User: The target is a DUF1540 domain-containing protein from Agathobacter.

Target sequence: MTRLDCNVEKCAYNADNCCKLREIDVKGTKAKKACDTQCGSFSNKACDCEVSAELAIHKETDVHCDAAKCKYNDHNSCMANQIGIKKNCTPNKCSTECASFECQA

Starting nanobody, numbered sequentially along the chain: EVQLVESGGRLVRTGGSLRLSCAASGDTYRISTVGWFRQAPGKEREVVAEILVSNGDPWHADFVKGRFTISRDNAKNTVYLQMNSLKPEDTAVYYCAAVQRFSDGKYEIHWGQGTQVTVSS

Structure prediction before any mutation:
């Protein structure tokens, strides 16, 4: 379990800068920097996901991560005590990233 | 095509105990989280407890802490809610729900039919 801060307010599972999911996937098998990663569990609120409103808000989340070059990755599990997921917006689109990614190699 | 069947709801008196069961069948290996929810007449449905299937880690809402315990039997694909020290405020239809995660990153929630719990004075 990792303390998870998430500022991605457009995500259906975001509440109070926390996540309503008990577990998430962070993607970035070839990532060499934070912006190469993404939250694979992201769902846009525009998809009208009522089910997320009823889920509990969790301060700690089990984080599965395939970014093998991250120093915190241990057998596809995040061993960091705390991580941040943030929006990665350009003028034309918004995406997510793991702001805590640190390249080991 | 996950099916959820709740059972165990009945009339009990204040201070009593009751165990609810939620049996899951069908495509159960995609289930990430199972939760118990309740809805009293005229109120919105609220989460009572959740359990993370991968490691059995439970979570309980503050209003039931110390009284209710969620647990899971992996061999039977069954989740339980042990309800102790029941109060009239606990009267509600109790629903089991499963959060499934699919390979495309989509999530679905599947609801059972609900089971009535009535707590009398």
């Amino acid at each position: 379990m990792t303390r998870l801060d998430c500022n991605v307010e457009k995500c259906a599972y975001n509440a109070d800068n926390c996540c309503k999911l008990r577990e998430i996937d962070v993607k970035g098998t070839k990532a060499k920097k934070a912006c190469d990663t993404q939250c694979g569990s992201f769902s846009n609120k525009a998809c009208d996901c009522e089910v997320s409103a009823e889920l509990a808000i969790h301060k700690e989340t089990d984080v599965h991560c395939d970014a093998a070059k991250c120093k915190y990755n241990d057998h596809n599990s995040c061993m960091a005590n705390q991580i941040g997921i943030k929006k990665n917006c350009t003028p034309n689109k918004c995406s997510t990233e793991c702001a805590s990614f640190e390249c080991q190699a | 095509e996950v099916q959820l069947v709740e059972s165990g709801g009945r009339l009990v008196r204040t201070g009593g105990s009751l165990r609810l069961s939620c049996a899951a069948s069908g495509d159960t290996y995609r289930i990430s989280t199972v939760g118990w929810f309740r809805q009293a007449p005229g109120k919105e449905r609220e989460v009572v407890a959740e359990i993370l299937v991968s490691n059995g880690d439970p979570w309980h809402a503050d209003f039931v802490k110390g009284r209710f315990t969620i647990s899971r039997d992996n061999a039977k694909n069954t989740v339980y809610l042990q309800m102790n020290s029941l109060k009239p405020e606990d009267t509600a239809v109790y629903y089991c729900a499963a959060v499934q995660r699919f390979s495309d990153g989509k999530y679905e929630i599947h609801w059972g039919q609900g089971t009535q719990v009535t707590v009398s004075s």

Every structure and effect on binding here is a model's prediction, not a measurement.

What does R101T do to the nanobody?

Expert: R101T is predicted to bind far worse than the start. Arg101 in CDR3 forms a salt bridge with the target's Asp25, and with threonine there, the model cannot place the nanobody reliably. A short, neutral side chain has neither arginine's reach nor its charge, which suggests that this ion pair helps anchor the loop.

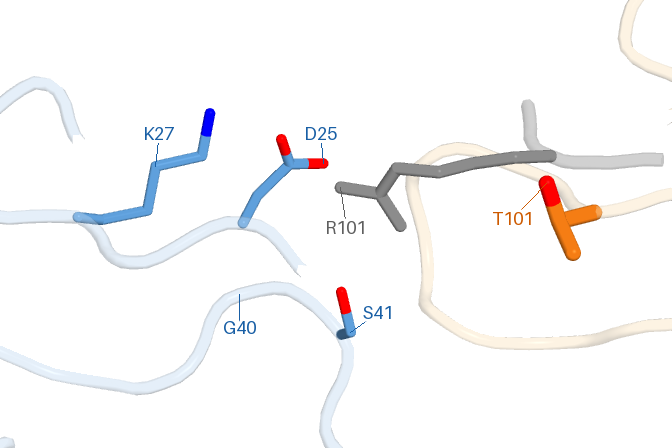
R101T near target Asp25, Lys27, Gly40 and Ser41, with the old side chain gray, the new one orange and target residues blue. These views use one predicted model apiece and draw its polar contacts as dashes; the description keeps to bonds found in a majority of the models.

User: What about L52K?

Expert: L52K reduces predicted binding relative to the start. Leu52 in CDR2 rests against the target's Arg22 and Glu23. Lysine keeps the Arg22 contact and forms a salt bridge with target Asp62, but leaves Glu23, which binder Tyr107 now touches. The new ion pair may not repay the lost packing and the cost of a positive charge beside Arg22.

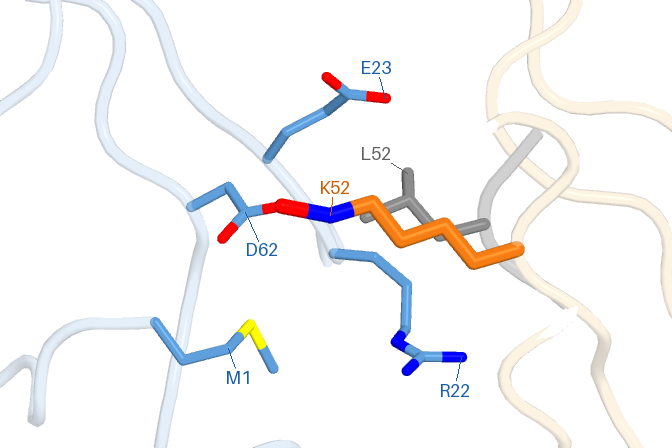
L52K with target Met1, Arg22, Glu23 and Asp62.

User: How does P58W fare?

Expert: The calculation strongly disfavors P58W. Pro58 in CDR2 only grazes target Arg22, yet the tryptophan candidate has no dependable modelled complex. So faint a contact does not explain the result; perhaps the loop needs proline's rigidity or lacks room for a large ring.

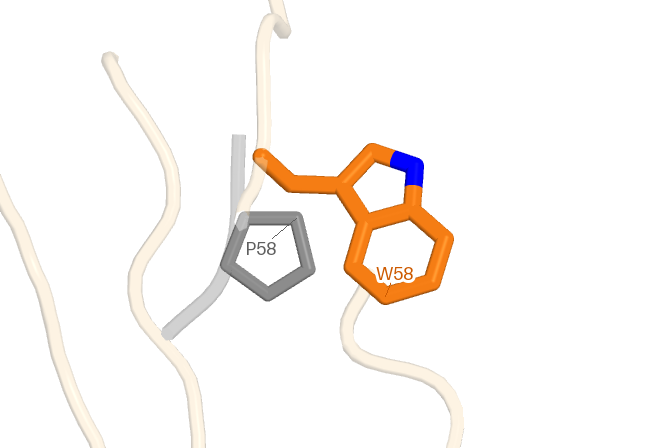
P58W, with no target residue close enough to be drawn.

User: And R101N?

Expert: R101N is far less likely to bind, by the model, so the start remains the incumbent. As with threonine, a pose containing the salt bridge to target Asp25 gives way to an uncertain one. Asparagine can form hydrogen bonds, but polarity alone apparently cannot replace a long, positive side chain.

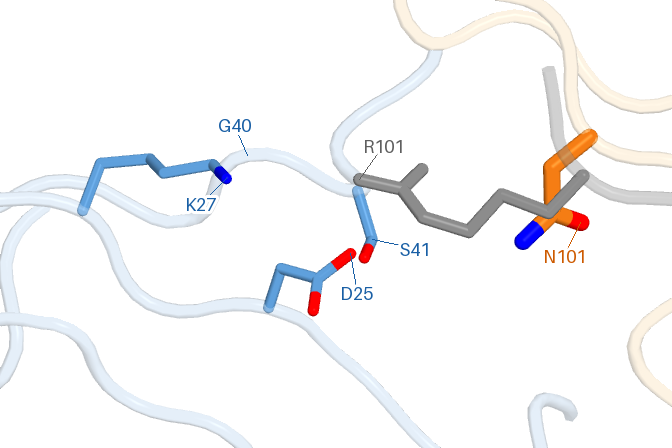
R101N with target Asp25, Lys27, Gly40 and Ser41.

User: What happens with Y107H?

Expert: Y107H greatly improves predicted binding and becomes the incumbent. Tyr107 in CDR3 lies against target Tyr13, Leu21 and Ser41, with a hydrogen bond to Ser41. Histidine retains only Leu21 of these, but hydrogen-bonds to the backbone of target Glu23. Elsewhere, binder Arg101 settles against target Glu23 and His64, and binder Glu50 against target Ala56. The smaller ring seems to offer a well-placed polar atom while letting other residues seat more closely.

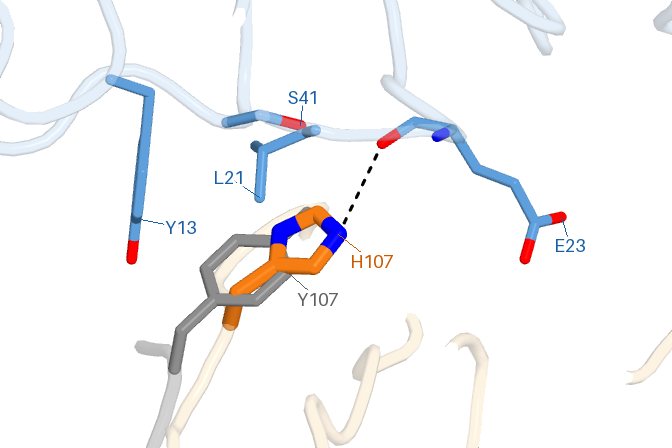
Y107H with target Tyr13, Leu21, Glu23 and Ser41.

User: With His107 in place, what does I109W do?

Expert: I109W underperforms badly in silico. Ile109 in CDR3 sits against the target's hydrophobic Val51 and Leu55. Tryptophan keeps Val51 but trades Leu55 for target Glu50. Binder Thr33 gains contact with target Arg22, while the binder's own Glu50 loses its packing against target Ala56, and framework Trp111 loses target Glu54. The bulky ring probably shifts this side of the interface.

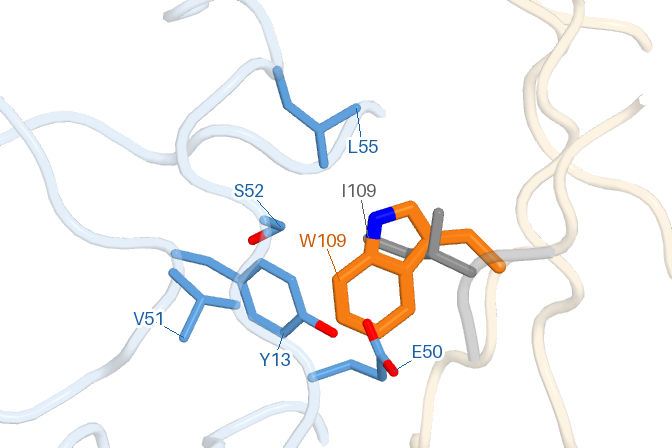
I109W with target Tyr13, Glu50, Val51, Ser52 and Leu55.

User: How does L52Y compare?

Expert: L52Y is predicted to bind better and joins Y107H in the incumbent. Tyrosine preserves leucine's contacts with target Arg22 and Glu23, extends to Met1 and Asp62, and hydrogen-bonds to Asp62. Binder Ser32 also gains packing against target Glu23, and binder Val99 against target Leu55, although binder Asp57 loses its backbone hydrogen bond to Arg22. Unlike lysine, tyrosine reaches Asp62 without abandoning Glu23, a plausible reason for the difference.

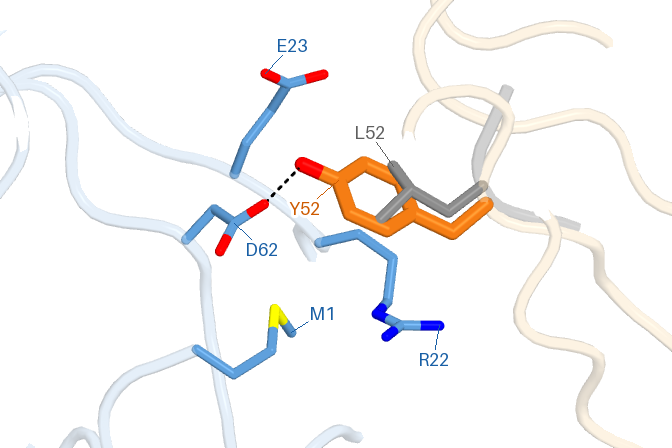
L52Y with target Met1, Arg22, Glu23 and Asp62.

User: What about the charge reversal E108R?

Expert: Predicted binding is essentially unchanged by E108R, and the incumbent stays. Neither glutamate nor arginine at this CDR3 position makes a lasting contact with the target, so the charge appears to matter little on its own.

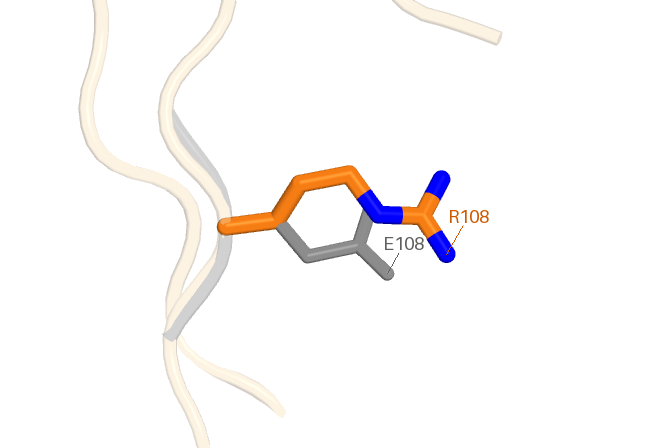
E108R, with no target residue near enough to be shown.

User: And S54R?

Expert: S54R performs about level with the incumbent in silico and is not kept. Ser54 in CDR2 only brushes target Asp62, whereas arginine forms a salt bridge with it. An ion pair may gain little once the costs of shedding water and restraining a flexible side chain are paid.

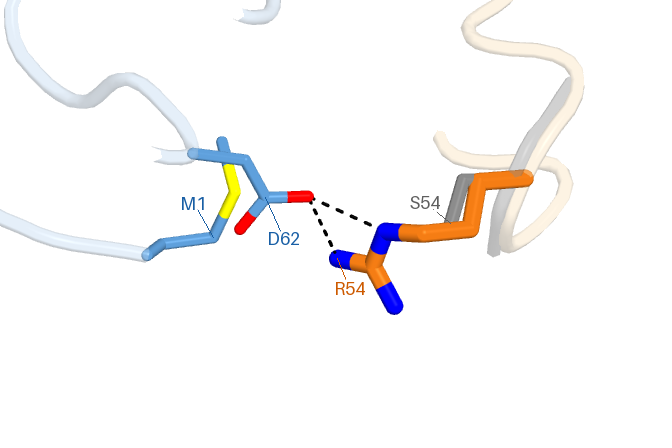
S54R with target Met1 and Asp62.

User: What does the combination V53I/S54R/Q100L/E108R do?

Expert: V53I/S54R/Q100L/E108R is favored by the calculation, and all four mutations enter the incumbent. Arg54 again turns a faint contact with target Asp62 into a salt bridge, and binder Asp57 gains packing against target Arg22. Position 53 in CDR2 and positions 100 and 108 in CDR3 have no persistent target contact before or after. S54R and E108R are each neutral alone, so the gain could come from the other two shaping the loops, or from the mutations acting together. None can be credited individually.

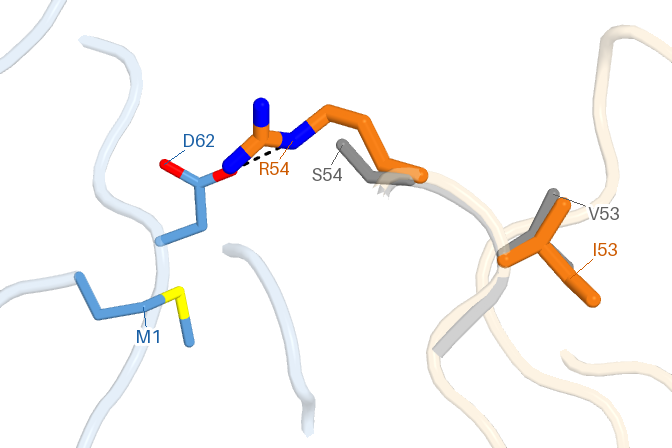
S54R and V53I with target Met1 and Asp62.

User: On that background, how does G105Y do?

Expert: G105Y is less likely to bind, by the model. The backbone of Gly105 in CDR3 hydrogen-bonds to target Ser41, while tyrosine finds no stable partner. Binder Arg101 loses its salt bridge to target Asp25 and its contact with His64, and binder Lys106 loses its hydrogen bond to the backbone of target Gly40. New contacts, from binder Arg108 to target Tyr13 and Leu21 and from binder Ile109 to target Glu50, do not compensate. Glycine probably permits a loop shape that tyrosine disturbs.

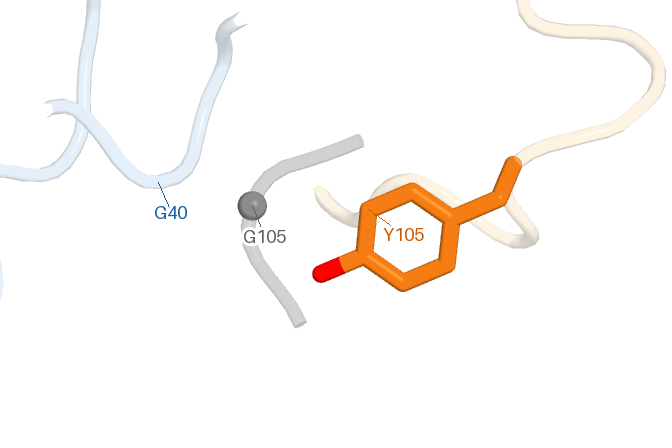
G105Y near target Gly40, with the old binder laid onto the new pose.

User: What about D57I/R101A/G105A/I109F?

Expert: Predicted binding is sharply reduced with D57I/R101A/G105A/I109F. In CDR2, Ile57 gives up aspartate's salt bridge to target Arg22. In CDR3, Ala101 loses the salt bridges to target Glu23 and Asp25, and Ala105 loses the backbone hydrogen bond to target Ser41. Phe109 keeps target Leu55 and exchanges Ser52 for Tyr13 and Val51. Binder Arg108 also engages Tyr13, but binder Lys106 lets go of the target backbone. Losing Arg101 is a likely contributor, given the single mutations there, though this candidate cannot separate the effects.

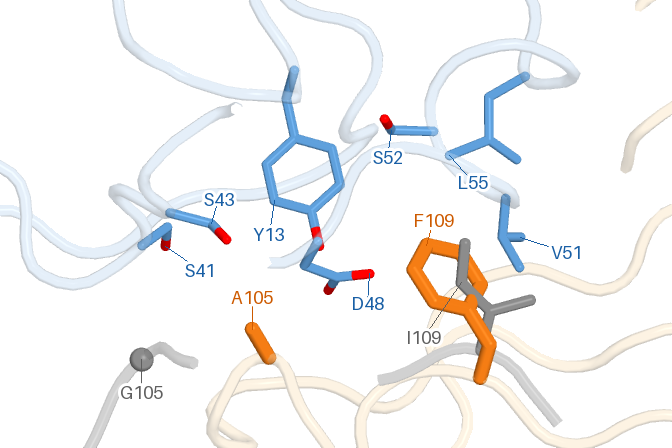
I109F and G105A with target Tyr13, Ser41, Ser43, Asp48, Val51, Ser52 and Leu55.

User: How does N55R turn out?

Expert: N55R is predicted to bind about as well as the incumbent, which stays. Asn55 in CDR2 scarcely reaches target Met1, while arginine lies against Met1 and forms a salt bridge with target Asp62. However, binder Arg54 loses its own bridge to Asp62 and touches target His64 instead, and binder Asp57 loses packing against target Arg22. One arginine seems simply to take over the other's partner.

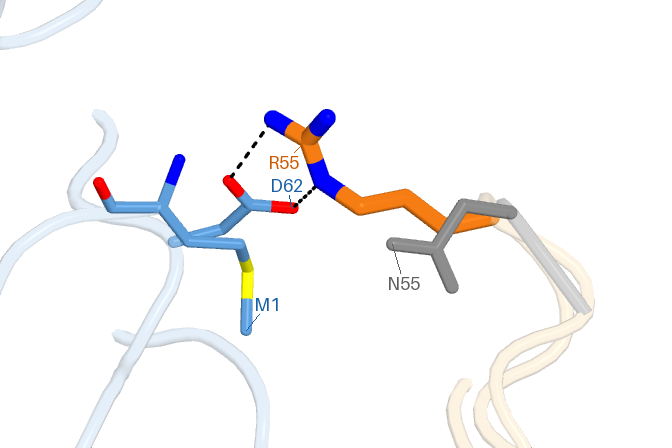
N55R with target Met1 and Asp62.

User: And G56D/K106R/H107P/I109L?

Expert: G56D/K106R/H107P/I109L underperforms the incumbent in silico. In CDR3, Lys106 hydrogen-bonds to the backbone of target Gly40 and Phe42, whereas arginine only skims that loop. Pro107 touches target Tyr13, Leu21 and Ser41 but lacks histidine's hydrogen bond to the Glu23 backbone. Leu109 has only a loose hold on target Ser52 and Leu55, where isoleucine fits closely. Position 56 in CDR2 has no steady partner either way, and framework Val47 gains contact with target Glu54. The lost hydrogen bonds and looser packing could both matter, but no mutation is isolated.

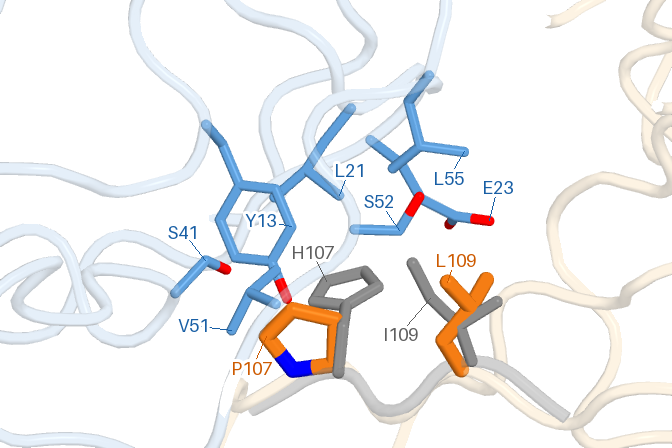
H107P and I109L with target Tyr13, Leu21, Glu23, Ser41, Val51, Ser52 and Leu55.

User: What does N55I do?

Expert: The calculation is roughly indifferent to N55I, so the incumbent keeps Asn55. Isoleucine firms up the faint contact with target Met1. As with arginine, touching this residue brings no evident benefit, perhaps because chain ends tend to be mobile.

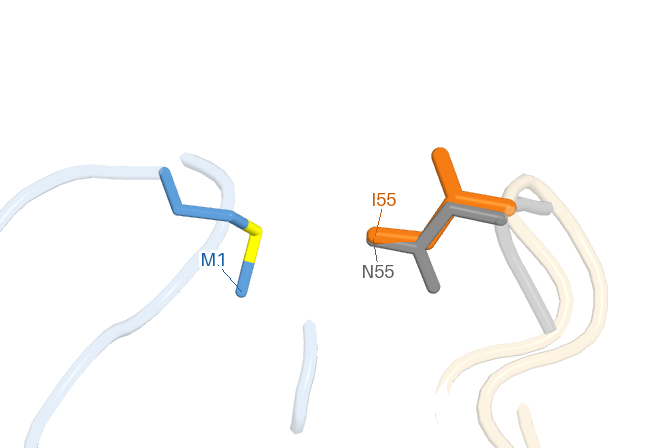
N55I with target Met1.

User: What about Y52W?

Expert: Y52W is predicted to bind worse. Tyr52 lies against target Arg22, Glu23 and Asp62 and hydrogen-bonds to Asp62. Tryptophan touches target Met1, Arg22 and Asp62, but its hydrogen bond goes to Glu23, against which it no longer packs. Binder Asp57 also loses packing against Arg22. Of the residues tried here, only tyrosine combines packing against Glu23 with a hydrogen bond to Asp62, which may explain the preference.

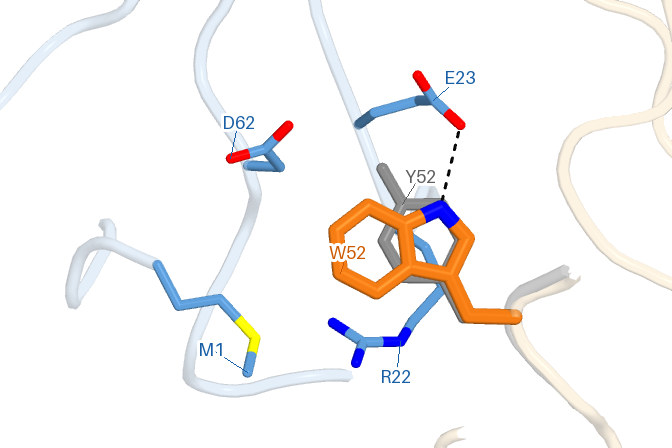
Y52W with target Met1, Arg22, Glu23 and Asp62.

User: Which candidate ranks highest overall?

Expert: It is the incumbent carrying L52Y/V53I/S54R/Q100L/Y107H/E108R. It is predicted to bind far better than the start, and the model is confident in its interface.

Its sequence: EVQLVESGGRLVRTGGSLRLSCAASGDTYRISTVGWFRQAPGKEREVVAEIYIRNGDPWHADFVKGRFTISRDNAKNTVYLQMNSLKPEDTAVYYCAAVLRFSDGKHRIHWGQGTQVTVSS

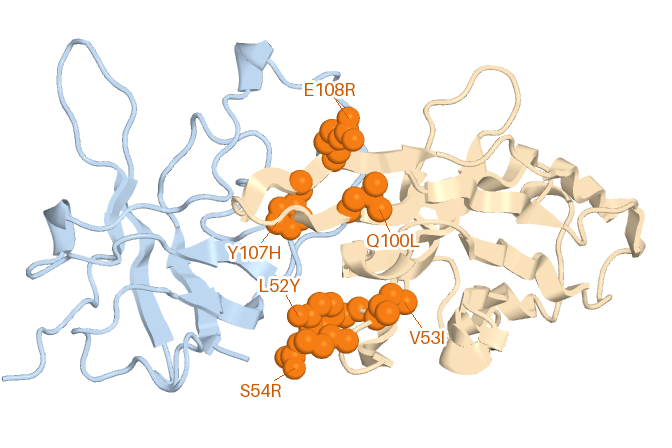
The whole final complex, with the target pale blue, the binder pale orange and the side chains that differ from the start as orange spheres.

User: What does this target want from a binder?

Expert: In CDR3, the predictions favor a long, positive arginine at 101, paired with the target's acidic Glu23 and Asp25, and a compact histidine at 107 that touches target Leu21 and bonds to the Glu23 backbone. They favor glycine at 105, which works alongside Lys106 to hold the target loop from Gly40 to Phe42, and a moderately sized hydrophobic isoleucine at 109 against target Leu55.

In CDR2, they favor tyrosine at 52, spanning target Arg22, Glu23 and Asp62. The modelled interface also has binder Asp57 paired with Arg22, binder Glu50 and Trp59 meeting target Ala56 and His58, and framework Phe37, Arg45 and Trp111 around target Glu54, though none of these is varied alone.

The calculations disfavor short, neutral residues at 101, large aromatic rings at 58, 105 or 109, and lysine or tryptophan at 52. Single mutations at 54, 55 and 108 make little predicted difference, even when they add a salt bridge. The favored binder keeps its CDR3 salt bridges and backbone hydrogen bonds, and avoids bulk that displaces them.